A phenylalanine on a short helix, right beside a tryptophan, was the landmark of this site on a site-specific integrase from a Pyrinomonadaceae bacterium. Around that aromatic pair lay loops bearing acidic side chains, a proline and a histidine. Every structure and binding effect described here was predicted by computation, not measured.

The target sequence: MTFDEEAKLFEKLQGQEWVQRIVTMAINTGMREGEIFDFTWFDVDLPRGVIHIRVSKNGKDRFVPINQTVRAMLEGLPHTSEYVFPSPKTKGRLIAVKRRLIWRRAMQESKIFRFHDLRHTAATRMADYGADAFTLAAIFGWSDVRMALRYTHATDEEKRRAVENLVRPVGPSDESVTNEKGKVAALP

The starting design, a 65-residue minibinder: MKEKIIKKLEKEKAEAYAILLLFKEYMGKHKKKLSPEEREKYFEAFNFVTGIYDALQKAIKELKS

A model of the two together, with the target as the first chain:
Amino acid sequence: MTFDEEAKLFEKLQGQEWVQRIVTMAINTGMREGEIFDFTWFDVDLPRGVIHIRVSKNGKDRFVPINQTVRAMLEGLPHTSEYVFPSPKTKGRLIAVKRRLIWRRAMQESKIFRFHDLRHTAATRMADYGADAFTLAAIFGWSDVRMALRYTHATDEEKRRAVENLVRPVGPSDESVTNEKGKVAALP
Amino acid sequence: MKEKIIKKLEKEKAEAYAILLLFKEYMGKHKKKLSPEEREKYFEAFNFVTGIYDALQKAIKELKS
């Protein structure tokens, strides 16, 4: 999802603050739909700046960092339920059938945006900003780091820079030759 | 003088945070065994201590400003 598409989505969601918060959460954390609706205030650690994602059976727990956008949102939310995003009616866990209906109603005229598209957007943006495959796998909870290869790969520029950084720095006395290519210590 | 007060408030904030961590650990292990009423009571206690932590942090920030 492009930034233009995101802006249009939020314009469409004016007056639907609950849906806007869910979109914000998904884009800024990469959390799965079930994780967003299952986590509680017990799982939020604002002092450490992390959300603890608990996995009961087939994986390992992970910690998703909280960026300033999510921090501001969480600090503004009322603690009316143990769930950060509770059912509006029951204050309990919002079950899949009901959240799917809410999502479909909100996205009715925007057939583009499934919930998974937001997680994909988060992964793409993190990779574009320089996250490597291991960082993505840790944040998204992928046991196979190859899942991250859809989003990131080493560019020729990155490979060239990494190899060039092996060159030993030229000492200060050699800086008298100012017209040479940074004594190979300069970055591109 | 303010530095002594800040240090005392930092200690109390650290103690409140330790209590919050105990709640997190307990709920992580026992959440599924608790009734809805028990979960609500633990959540209310957790919120109370969170409020103490937040008030201490705000006071420290005001003294440092």

The binder met the site with two helices. Helix 1 supplied Tyr17, Phe23, Lys24 and Met27, and helix 2 supplied Arg39, Phe43, Phe46, Asn47 and Tyr53. This design was the first lead, and each round applied substitutions to whichever design led at the time.

Round 1 made R39L and F46Y. The binder's Arg39 had formed a salt bridge with the target's Glu82 and a hydrogen bond to its Tyr83, while Phe46 lay against the target's Trp41 and Phe42. The modelled interface deteriorated sharply, leaving no reliable binding position. Leucine cannot supply either of arginine's polar bonds, which may have contributed.

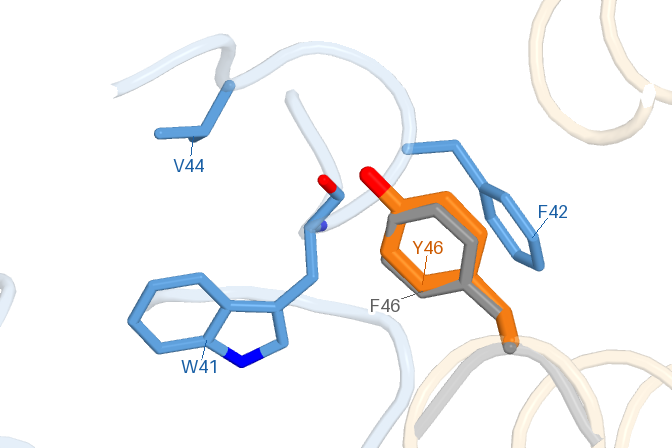
F46Y overlaid on the earlier pose by the target's Trp41, Phe42 and Val44, with the old side chain gray, the new one orange and target residues blue. In every panel, a dashed line is a polar contact in that particular model; the text counts only contacts that most of the models share.

Round 2 combined K24Y, K31E and F43I. Lys24 had reached the target's Phe42, Val44, Asp45 and Arg54, and Lys31 only brushed the surface. Phe43 spanned the target's Trp41, Phe42, His79, Ser81 and Glu82. Predicted affinity was far lower, and the binder could not be placed with confidence. Losing both a salt bridge to Asp45 and a broad aromatic contact was a plausible cause.

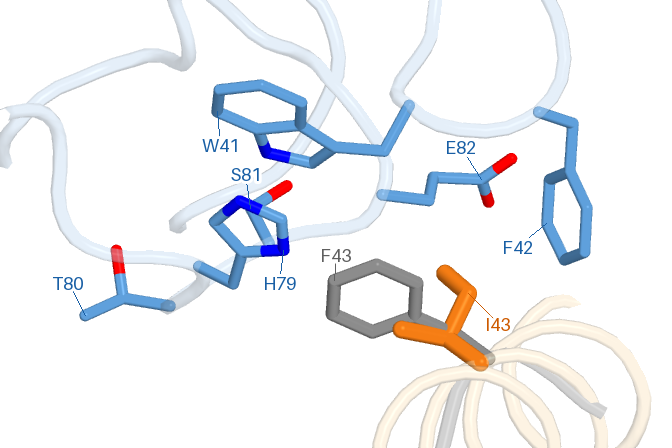
F43I superimposed on the earlier pose, near the target's Trp41, Phe42 and His79.

In round 3, M27R and F46P replaced two residues resting on the target's Phe42. The predicted effect was strongly negative, with no dependable model of the complex. Proline tends to break helices, and arginine brought charge to a greasy patch, so either could have been responsible.

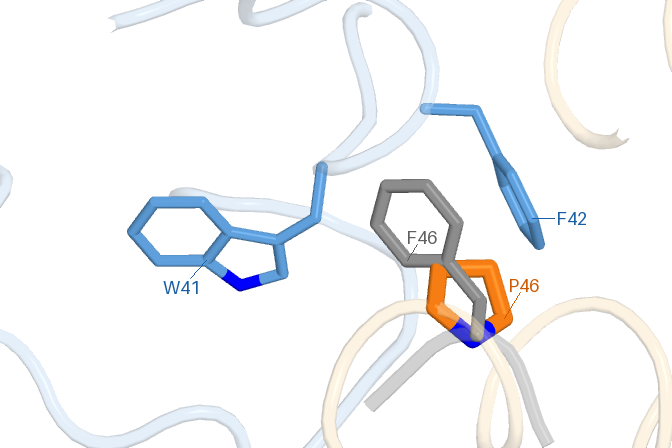
F46P laid onto the earlier pose beside the target's Trp41 and Phe42.

Round 4 tried F23V, F43I and Y53F. Both of the old phenylalanines had touched the target's Phe42, and Tyr53 had leaned on its Pro47. Predicted affinity fell steeply, and the binder's placement became uncertain. Valine and isoleucine are smaller than phenylalanine and less comfortable in helices, so they may have left the aromatic pair poorly covered.

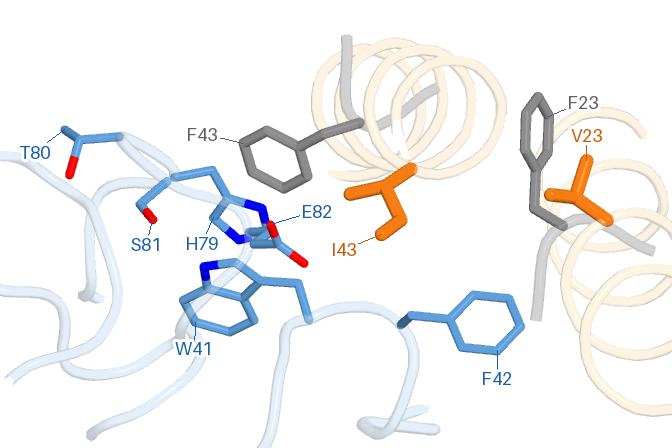
F43I and F23V with the target's Trp41, Phe42 and His79.

Round 5 brought together F23Y, K24R and F43I, at three positions that all contacted the target's Phe42. The modelled interface deteriorated badly, and no convincing arrangement emerged. The first two substitutions preserved a ring and a positive charge, making F43I the likeliest suspect, though it was not tested alone.

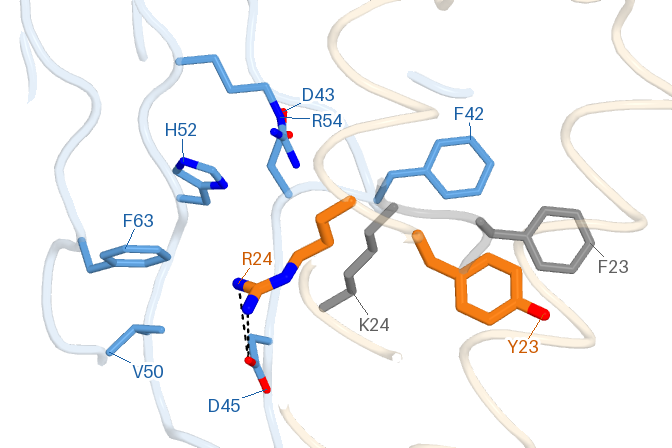
K24R and F23Y near the target's Phe42, Asp45 and Arg54.

Round 6 introduced Y17F, K32N and N47Q. Tyr17 had hydrogen-bonded to the target's Asp45 and lain against its Pro47, Lys32 had grazed its Ser56, and Asn47 had bonded to its His79. The predicted effect was large and negative. Gln47 kept the His79 bond, Asn32 made no lasting contact, and both Phe17 and Leu21 now touched the target's Arg48. Phe17 still packed against the loop but had no hydroxyl to offer Asp45, perhaps the costliest change.

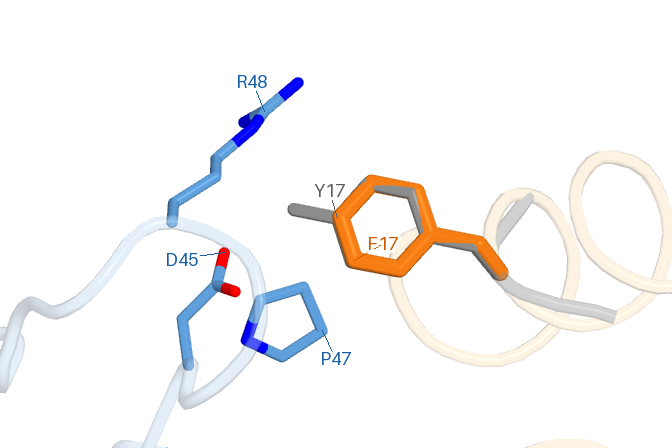
Y17F beside the target's Asp45, Pro47 and Arg48.

Round 7 made K4E, E12L and K32P. Of the old residues, only Lys32 had reached the target, and only faintly. Predicted affinity was lower. None of the replacements made steady contact, although the binder's Lys31 gained a salt bridge to the target's Glu82 and Arg39 lost its bond to Tyr83. A proline in helix 1 may have disturbed the binder's shape.

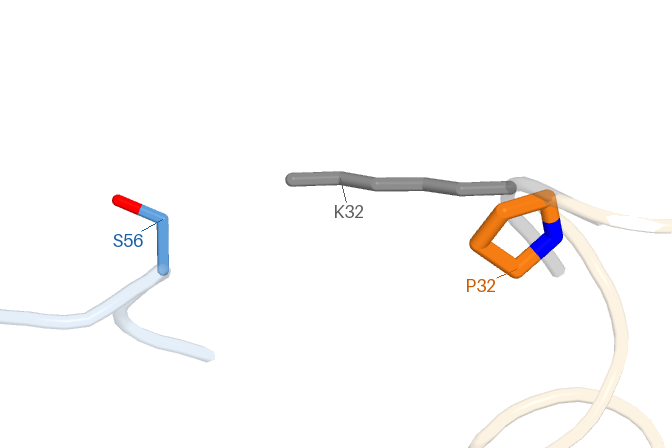
K32P and the target's Ser56.

Round 8 paired Y17E with F46D, replacing the rings that met the target's Asp45 and Pro47 on one side and its Trp41 and Phe42 on the other. The modelled interface deteriorated severely, with no trustworthy placement. Glu17 would probably repel Asp45, and Asp46 would bury a charge against aromatic rings.

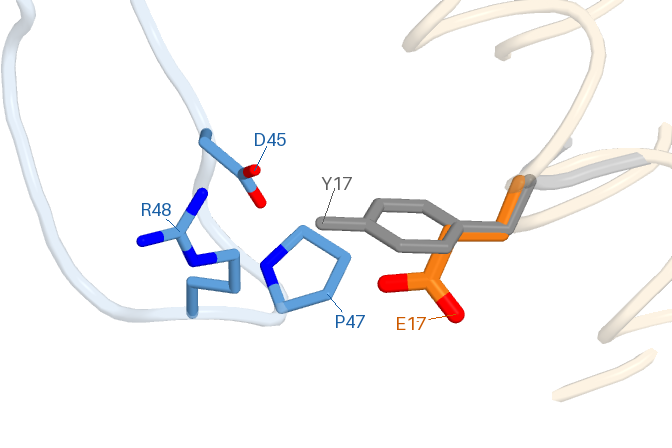
Y17E overlaid on the earlier pose by the target's Asp45, Pro47 and Arg48.

Round 9 tested M27L and F43W. Met27 had sat on the target's Phe42, and Phe43 had bridged the aromatic pair and the His79 loop. The predicted effect was negative. Both replacements kept those partners, but the binder's Phe23 left the target's Phe42, and hydrogen bonds from Lys24 to Arg54 and from Arg39 to Tyr83 disappeared. The bulkier tryptophan or the branched leucine may have nudged the helices out of position.

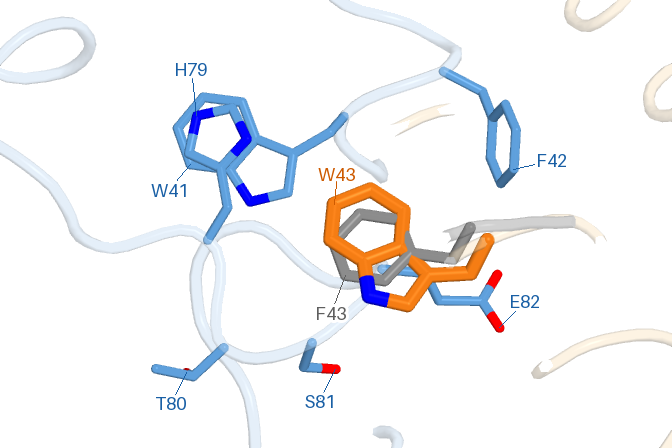
F43W among the target's Trp41, Phe42, His79 and Glu82.

In round 10, Y17K and F46I altered the tyrosine bonded to the target's Asp45 and a phenylalanine covering its aromatic pair. Predicted affinity was much lower, and the complex could not be modelled reliably. Lysine could in principle pair with Asp45, but neither replacement offered a flat ring for packing.

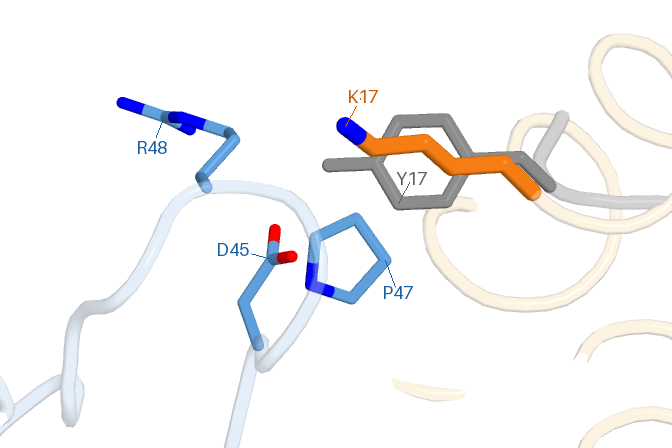
Y17K superimposed on the earlier pose near the target's Asp45, Pro47 and Arg48.

Round 11 made F23Y and Y42M. The binder's Phe23 had rested on the target's Phe42, which the binder's own Tyr42 only skimmed. The modelled interface improved, and this variant became the current lead. Tyr23 kept the ring contact and Met42 remained marginal, so these contacts did not explain the gain or show which substitution produced it.

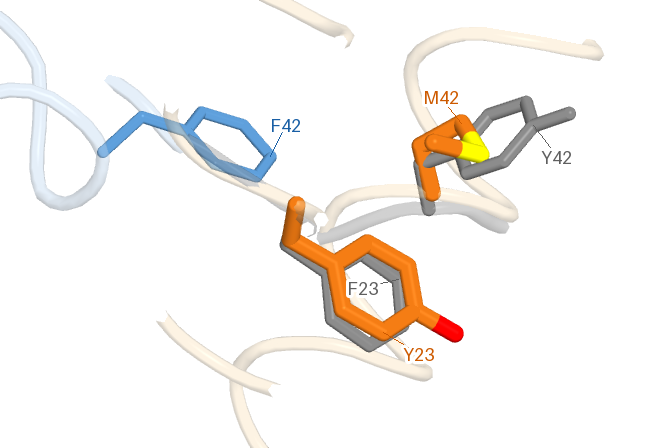
F23Y and Y42M around the target's Phe42.

Round 12 applied Y23L, K24Y and K31G to the new lead. Tyr23 had packed against the target's Phe42, Lys24 had hydrogen-bonded to the backbone of its Phe42 and Val44, and Lys31 had just reached its Thr40. Predicted affinity dropped heavily, and no credible pose remained. As in round 2, a rigid tyrosine may have been unable to reach the backbone oxygens as lysine did.

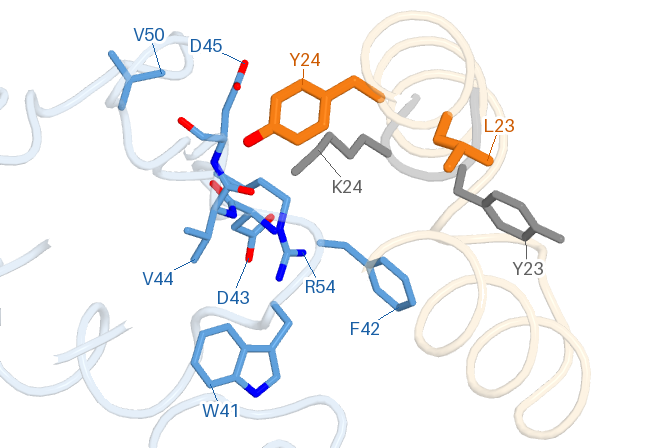
K24Y and Y23L near the target's Phe42, Val44 and Asp45.

Round 13 combined K31R, at that same faint Thr40 contact, with R39F, at the salt bridge to the target's Glu82. The predicted effect was strongly negative. Arg31 took over the bridge and Phe39 packed against the target's Phe42 and Glu82, but Tyr17 lost a hydrogen bond to Arg48 and Lys24 lost one to Arg54. Supplying the charge from another position apparently did not preserve the overall fit.

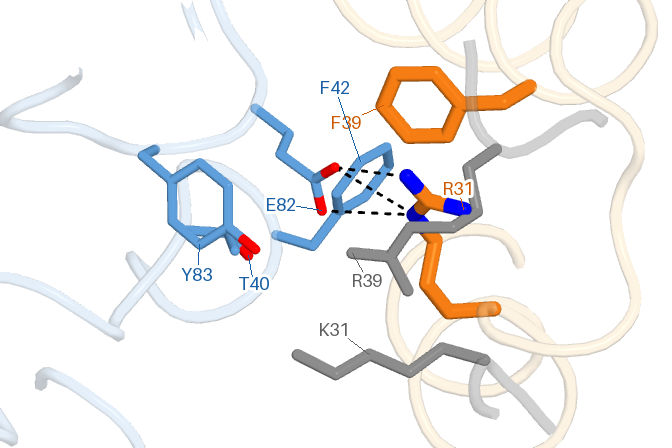
R39F and K31R by the target's Thr40, Phe42 and Glu82.

Round 14 tried K24R, K31G and N47L. Lys24 had bonded to the target's backbone at Phe42 and Val44, Lys31 was peripheral, and Asn47 had both touched and hydrogen-bonded to the target's His79. Predicted affinity was higher, and all three substitutions passed into the current lead. Arg24 kept the backbone bonds and added packing and a salt bridge with Asp45, despite lying near the target's positively charged Arg54. Leu47 packed against His79 without a hydrogen bond, and Gly31 made no steady contact. Arginine's broad, charged tip may have served the backbone and Asp45 together, though its share of the gain was not isolated.

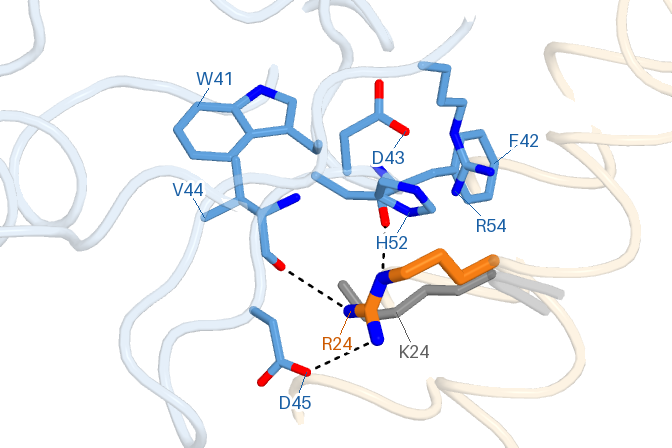
K24R with the target's Phe42, Val44, Asp45 and Arg54.

Round 15 made E12L, L21Q and L22E, of which only Leu21 had touched the target, lightly, at Asp45. The modelled interface deteriorated. Gln21 gained a hydrogen bond to Asp45, but Tyr17 no longer packed against the target's Arg48, nor Tyr23 against its Phe42. Positions 12 and 22 stayed out of contact, so a shift within helix 1 may have outweighed the new bond.

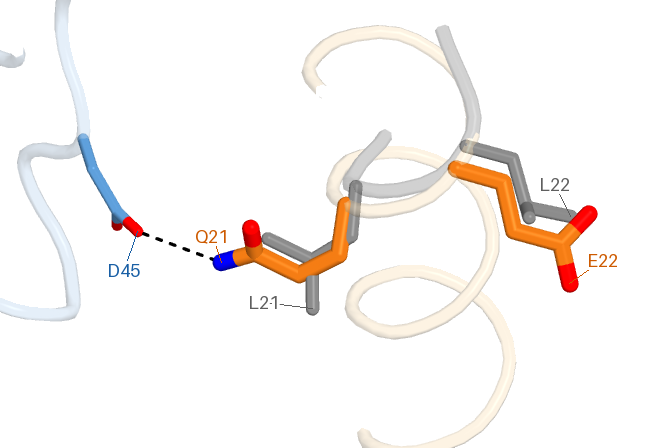
L21Q and L22E, with the target's Asp45.

Round 16 substituted three rings around the target's Phe42, with Y23R, F43I and F46Y. Predicted affinity was far lower. Arg23 made no stable contact, Ile43 no longer packed against the target's His79 or Ser81, and Arg24 lost its bond to Arg54. Tyr46 kept its packing and added a hydrogen bond to the backbone of the target's Val44. That bond seemingly could not offset the lost coverage.

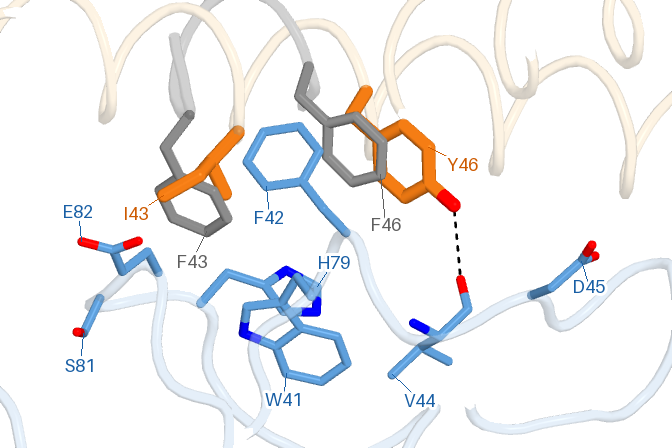
F43I and F46Y near the target's Trp41, Phe42, Val44 and His79.

Round 17 introduced R24Q, M27E and F46Y. All three old residues had touched the target's Phe42, and Arg24 also paired with its Asp45. The modelled interface deteriorated greatly, leaving the binder's position unresolved. Glutamine could not form the salt bridge, and glutamate probably suited the aromatic surface poorly.

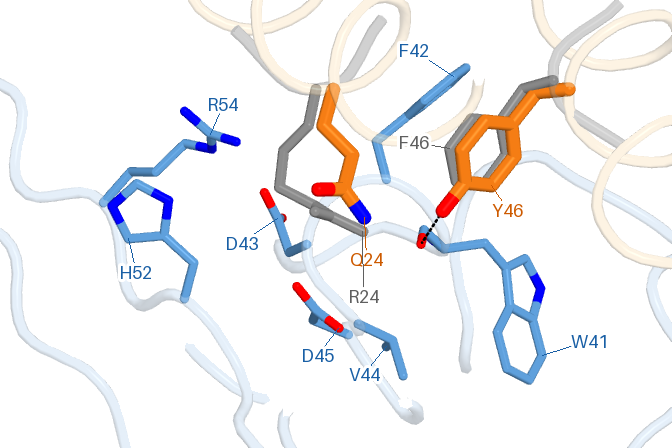
R24Q and F46Y by the target's Trp41, Phe42 and Asp45.

Round 18 made Y17I, F43K and F46V, replacing the tyrosine on the target's Asp45 loop and both phenylalanines on its Trp41. The predicted effect was large and negative, with no well-defined complex. Losing three rings and placing a charge by the aromatic pair probably removed too much of the contact surface.

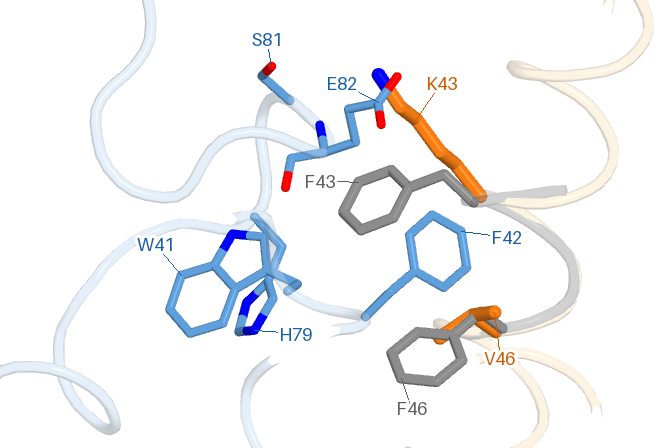
F43K and F46V laid onto the earlier pose by the target's Trp41, Phe42 and His79.

The best design overall came from round 14. It carried F23Y, K24R, K31G, Y42M and N47L, and its confidently modelled interface improved on the starting one.

Its sequence: MKEKIIKKLEKEKAEAYAILLLYREYMGKHGKKLSPEEREKMFEAFLFVTGIYDALQKAIKELKS

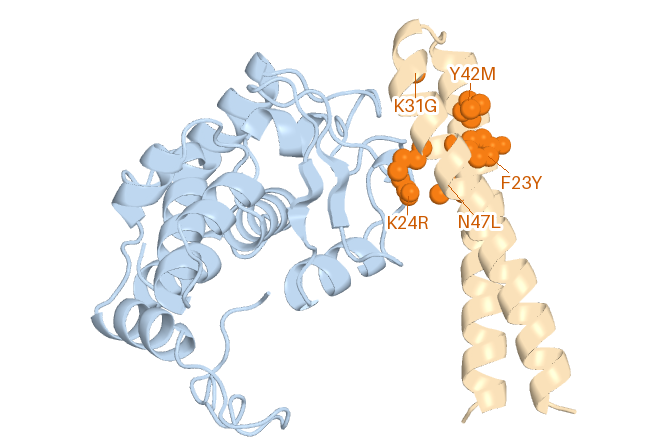
The final complex, with the target pale blue, the binder pale orange and side chains that differ from the start shown as orange spheres.

The predictions favored a binder that surrounded the target's Trp41 and Phe42 with uncharged, mostly aromatic side chains: phenylalanine at positions 43 and 46, tyrosine at 23 and methionine at 27. Along the target's Asp45 loop, they favored Tyr17 for its ring and hydroxyl, and a long, positive side chain at 24, arginine in the best design. Tyr53 rested on the target's Pro47. On the other flank, Arg39 paired with the target's Glu82, while leucine at 47 sufficed against its His79.

Since substitutions always came in groups, these preferences remained inferences. The predictions argued against shrinking or charging the side chains around the aromatic pair, removing the positive charge at 24 or 39, and putting proline into the helices. They also gave no reward for a new hydrogen bond when established packing was lost along with it.